User: What is the target, and where does the binder sit on it?

Expert: It is an acylphosphatase from Bacteroidota, possibly one domain of the full protein. The site spans a helix, a strand and nearby loops, with an exposed tryptophan and several basic side chains. All structures and binding changes here come from computation, not from experiment.

User: The target is: MQKGLSARISGKVQGVWFRGSTQLKARELGVTGWVKNEPDESVRLQAFGEENALERLLSWCHSGPKHARVEKVDHSYIPHEIHQDFIIVRDL

The starting design, a 79-residue minibinder, is: DILEFARDMVKDFIEDVEYNDPGVKELLKDFLKLIKELYEEEKSSMSKEEREKFKSLIDFLEKLGPNFDPRALRRYIRR

The two are predicted to dock like this:
Amino acid sequence: MQKGLSARISGKVQGVWFRGSTQLKARELGVTGWVKNEPDESVRLQAFGEENALERLLSWCHSGPKHARVEKVDHSYIPHEIHQDFIIVRDL
Amino acid sequence: DILEFARDMVKDFIEDVEYNDPGVKELLKDFLKLIKELYEEEKSSMSKEEREKFKSLIDFLEKLGPNFDPRALRRYIRR
């Protein structure tokens, strides 16, 4: 069943390559969407795909890449949206 | 396109990494390992030209290890 996931990850999660690691994990899982660093030092994402794949992505977010220290993951499920890829959103 | 994906990952790594962090060398080592693993998994799906460009990216990252300079990485990616 196709769903969407919205998540906000807090802790030592910027400066540790969280966005790139998320993109790699999403590619592995067949999940589309986006990930962004937020000004409050959190990481925010929306991901779209099979429910089981989203659950695996969410589980991974609680650990993150090796050098991250994840303190909290706030999430909600949202309606599926069609996205072509999983992208990193960057400031201009 | 696996080469463009790898280039985007390198660009994000440069932009995301805190260069004053004493752990940056270990982070670069782990990143390089991931890029090499990606190459080995996907090389059969790449053209000869794509493989050569991918290997050049790996070689560039390897030469930067102990003297990491984000400005040098940015110049490489813009090429």

How do they meet?

Expert: The binder uses its first two helices. Its M9, F13, F31 and L34 gather around target W17, while its F5 lies against Q23, L24 and R27 of the target helix. Binder acids pair with target R19, K66 and R90.

User: What happens with F5->Y + D16->N + D30->N in the binder?

Expert: Predicted binding is weaker, and the mutant has no reliable pose. The tyrosine adds a hydroxyl where F5 meets the target helix, and the amides remove the charges that pair D16 with target R19 and D30 with target K66. Lost salt bridges may matter, but the three edits cannot be separated.

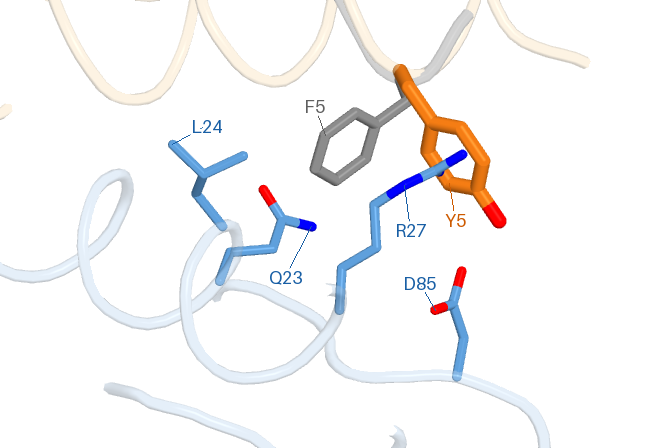
F5->Y overlaid on the earlier pose near target Q23, L24 and R27, with the old side chain gray, the new one orange and target residues blue. The close-ups each come from a single predicted structure, whose polar contacts are dashed; some don't hold up in repeat predictions, and the text doesn't count them.

User: What about D12->E alone?

Expert: It is predicted to be damaging. D12, in the first helix, forms a salt bridge with target R19 and hydrogen bonds to W17 and the G20 backbone. Glutamate keeps the charge but is one carbon longer, and no dependable pose emerges, which suggests that reach matters here.

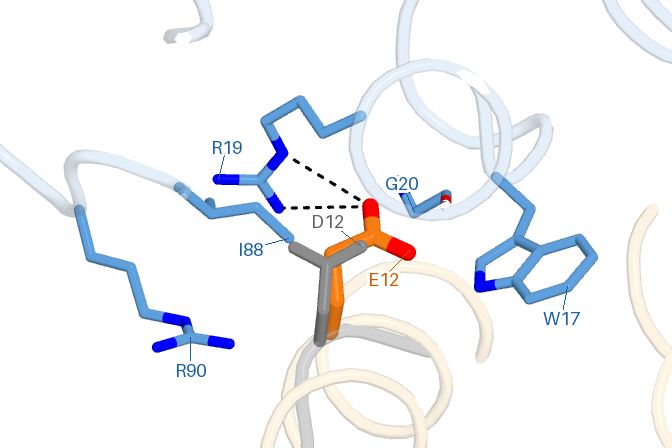
D12->E with target W17, R19, G20, I88 and R90.

User: And F13->M + E26->F + L34->I?

Expert: This mutant has weaker predicted binding and cannot be placed with confidence. It reshapes two side chains touching target W17 and removes E26's salt bridge to target K66. Any of these could be responsible.

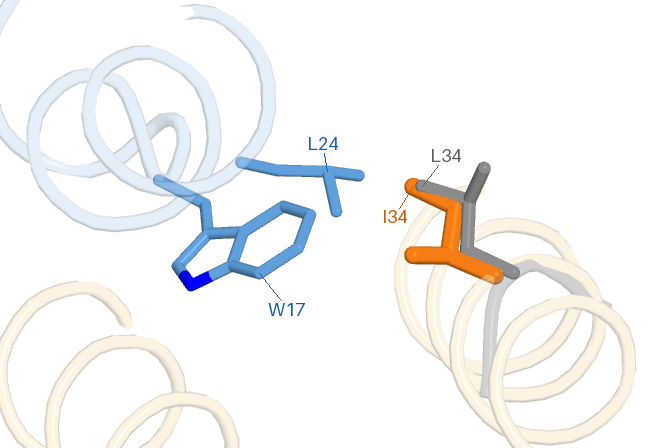
L34->I overlaid on the earlier pose, beside target W17 and L24.

User: How does L27->M fare?

Expert: It is predicted to be advantageous and becomes the best design so far. From the second helix, methionine touches target V16 and H67 just as leucine does, and binder D16 gains packing against target R19. The flexible, unbranched chain may fit this loop surface more easily.

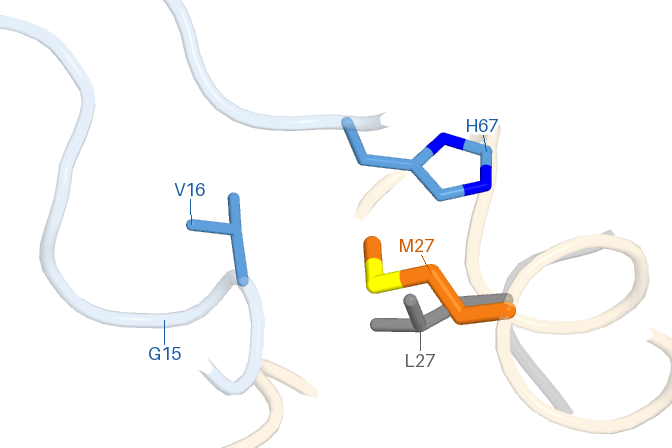
L27->M with target G15, V16 and H67.

User: On that design, what does M9->I + D12->E + D16->M do?

Expert: Predicted binding is far weaker, with no trustworthy pose. Besides lengthening D12 and putting a branched residue against target W17 and L24, it removes D16's hydrogen bonds to target N37 and the backbone of G15, W17 and F18. Methionine cannot replace those bonds, a plausible cost, though not an isolated one.

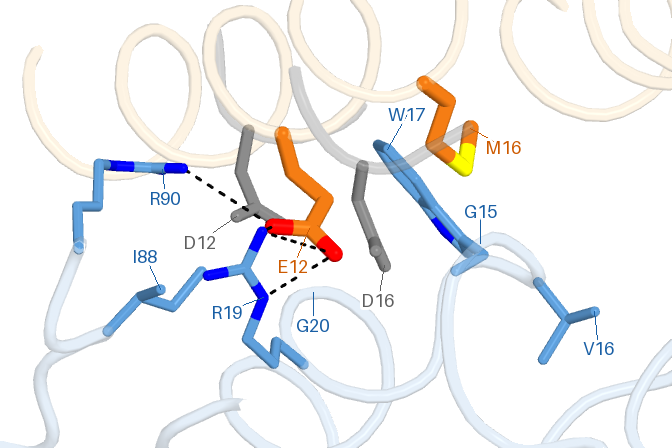
D12->E and D16->M with target G15, V16, W17, R19, G20 and R90.

User: What about F31->A?

Expert: Predicted binding is stronger, so the edit is kept. Alanine still touches target W17 from the second helix, and the contacts around it shift. Binder D8 gains a hydrogen bond to target Q23, and binder M9 a backbone hydrogen bond to W17, while D12 loses its bond to W17 and D16 trades some loop contacts. Perhaps the phenyl ring crowds the tryptophan.

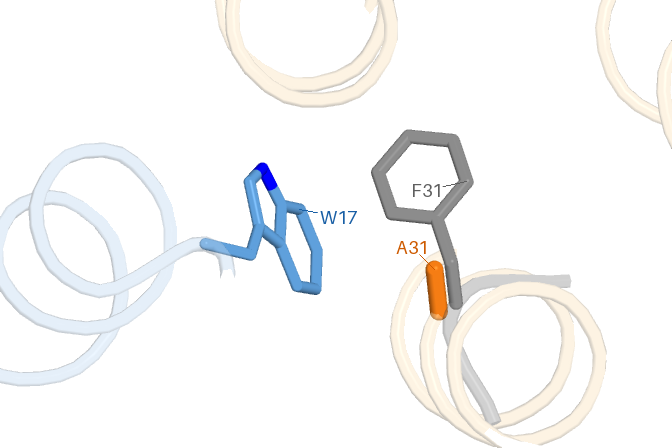
F31->A beside target W17.

User: With A31 in place, how does D12->E do?

Expert: The edit is again predicted to be damaging. Glutamate keeps the salt bridge to target R19 and adds one to R90, but loses the hydrogen bond to the G20 backbone. That short-range bond seems worth more than another charge pair.

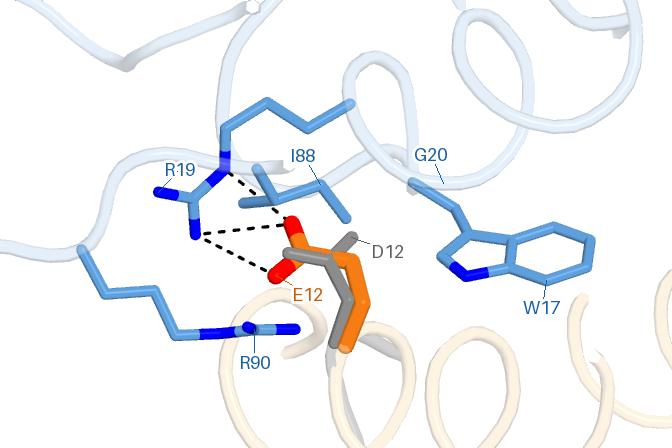
D12->E among target W17, R19, G20, I88 and R90.

User: And I2->F, at the start of the first helix?

Expert: It weakens predicted binding. Isoleucine only grazes target R27, whereas phenylalanine packs against it, and binder E42 loses its salt bridge to that arginine. The ring may displace a more useful partner.

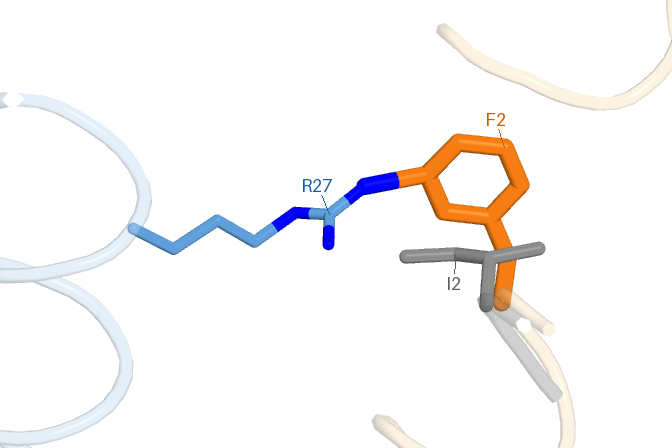
I2->F beside target R27.

User: What comes of M9->Q + K11->R + F13->D?

Expert: The combination is predicted to be severely damaging, and its pose is uncertain. Two hydrophobic side chains on target W17 become polar, while position 11 stays positive near target R90. Stripping the tryptophan's nonpolar cover is a likely cause, though the edits come together.

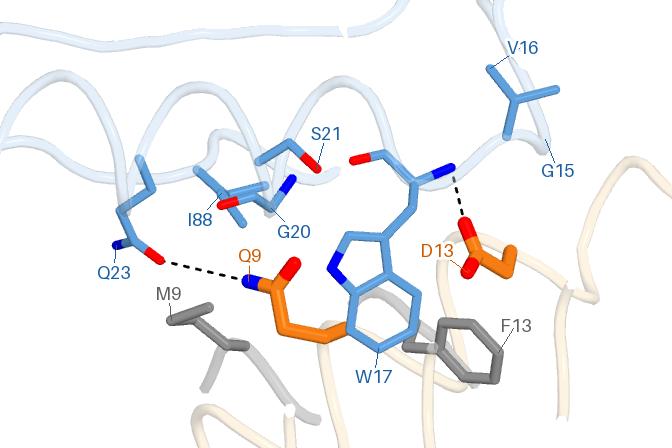
M9->Q and F13->D with target G15, V16, W17, G20, S21 and Q23.

User: How about E18->L, in the binder's loop?

Expert: Predicted binding is weaker. Glutamate just brushes target G15, leucine finds no lasting contact, and binder K11 now packs against target R90. These small shifts do not clearly explain the result.

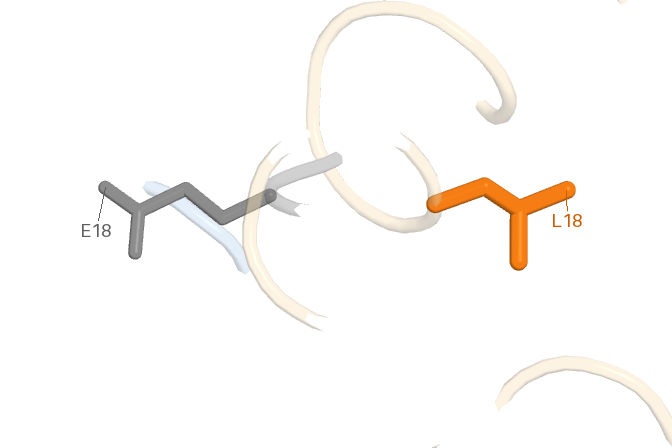
E18->L with the old binder overlaid on the new pose and no target residue near enough to draw.

User: What does M9->L do?

Expert: This edit is predicted to be advantageous and is carried forward. Leucine keeps methionine's contacts with target W17 and L24 and adds G20 and Q23, although binder D8 loses a backbone hydrogen bond to target R90. It appears to fill the space between the tryptophan and the target helix more snugly.

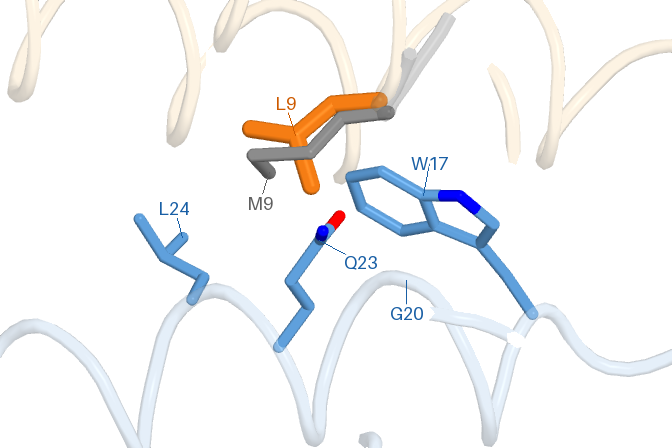
M9->L with target W17, G20, Q23 and L24.

User: And E26->S + D30->Y?

Expert: Stronger predicted binding makes this the best design so far. Serine gives up the salt bridge to target K66 but hydrogen bonds to H67. Tyrosine exchanges aspartate's hydrogen bond to H67 for packing on target W17, P65 and K66, and binder L38 now reaches target L24. An aromatic ring should suit that surface, but the pair shares the credit.

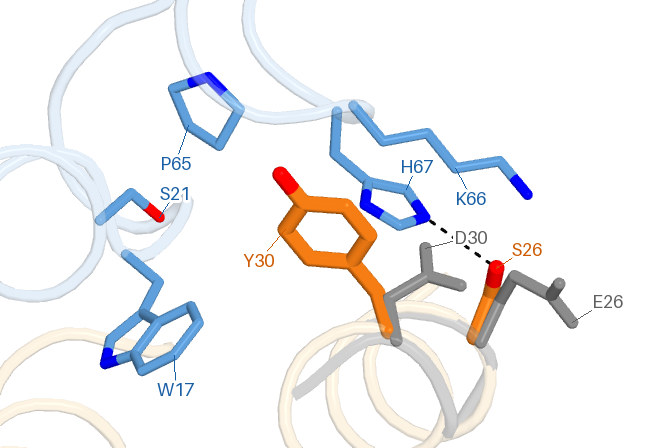
D30->Y and E26->S with target W17, S21, P65, K66 and H67.

User: What about L38->M, further along the second helix?

Expert: It is predicted to be damaging. Methionine hardly reaches target L24, where leucine packs. Binder Y30 also loses target P65 and K66, and binder E42 its salt bridge to target R27, so the helix may sit differently.

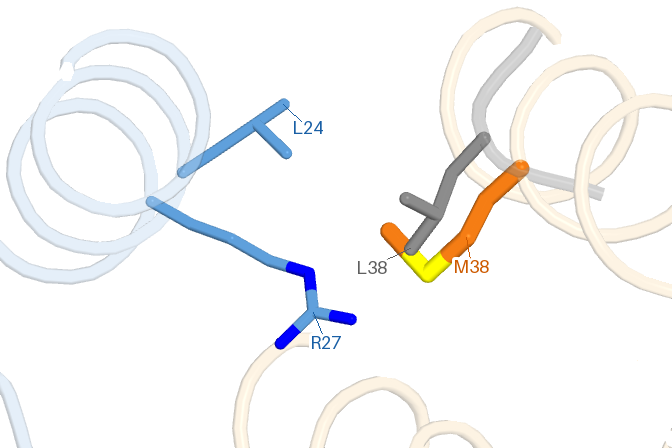
L38->M with target L24 and R27.

User: How does D12->E + E41->R turn out?

Expert: Predicted binding is much weaker, and no convincing pose remains. E41 has no lasting target contact, whereas D12 holds target R19 and G20. Given its showing alone, D12->E is the likelier cause.

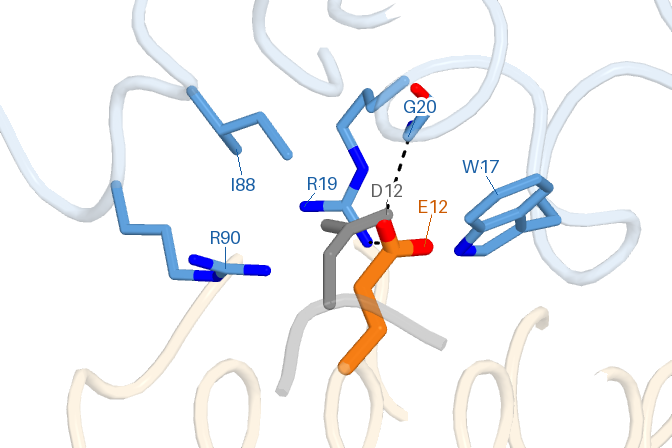
D12->E near target W17, R19, G20, I88 and R90.

User: And G23->L + S26->D + E41->R?

Expert: The mutant is predicted to be advantageous, and all three edits are kept. L23, in the binder's loop, comes lightly against target H67. D26 loses serine's hydrogen bond and only skims that histidine, and position 41 still has no stable contact. The contacts do not account for the gain.

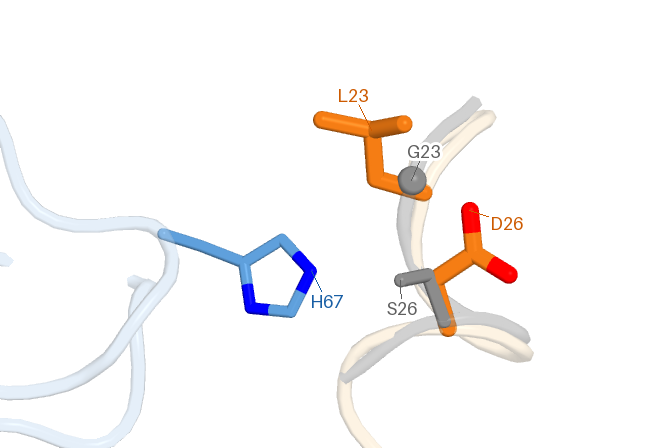
S26->D and G23->L beside target H67.

User: What happens with L38->F?

Expert: Predicted binding is weaker. Phenylalanine keeps leucine's contact with target L24 and adds R27, while binder Y30 picks up target H67. Extra contacts do not explain a loss, but with methionine also faring worse, leucine's shape seems to fit best of the three.

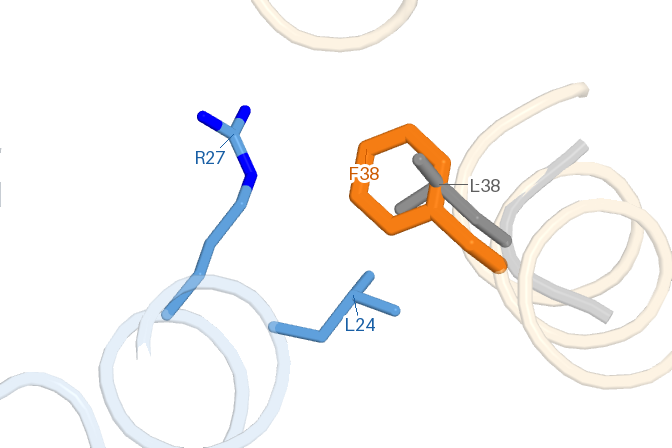
L38->F with target L24 and R27.

User: Which design is best overall?

Expert: The one combining M9->L + G23->L + E26->D + L27->M + D30->Y + F31->A + E41->R. Its predicted binding is far stronger than the start's, and its interface is modelled with confidence.

Its sequence is: DILEFARDLVKDFIEDVEYNDPLVKDMLKYALKLIKELYEREKSSMSKEEREKFKSLIDFLEKLGPNFDPRALRRYIRR

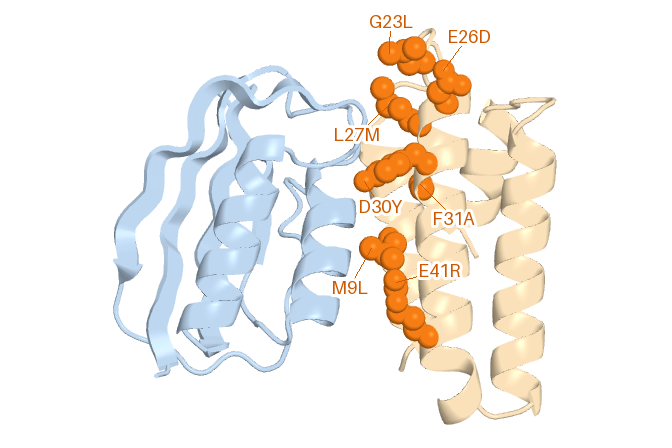
The final complex, with the target pale blue, the binder pale orange and side chains that differ from the start as orange spheres.

User: So what does this target want from a binder?

Expert: The predictions favor a fitted, mostly nonpolar cradle for target W17, made of binder L9, F13, V17, Y30 and a small A31. Hydrophobic F5, L9, L34 and L38 cover target L24, and flexible M27 lies against target V16 and H67.

They also favor well-placed acids. Binder D12 and D16 both pair with target R19 and hydrogen bond to the nearby backbone, with aspartate preferred over glutamate at 12. Binder D8 and E15 meet target R90, and binder E42 meets target R27.

They disfavor lengthening D12, adding phenylalanine at binder positions 2, 31 or 38, and methionine at 38. Removing D16's charge or making positions 9 and 13 polar also looks risky, though that evidence comes only from combined edits.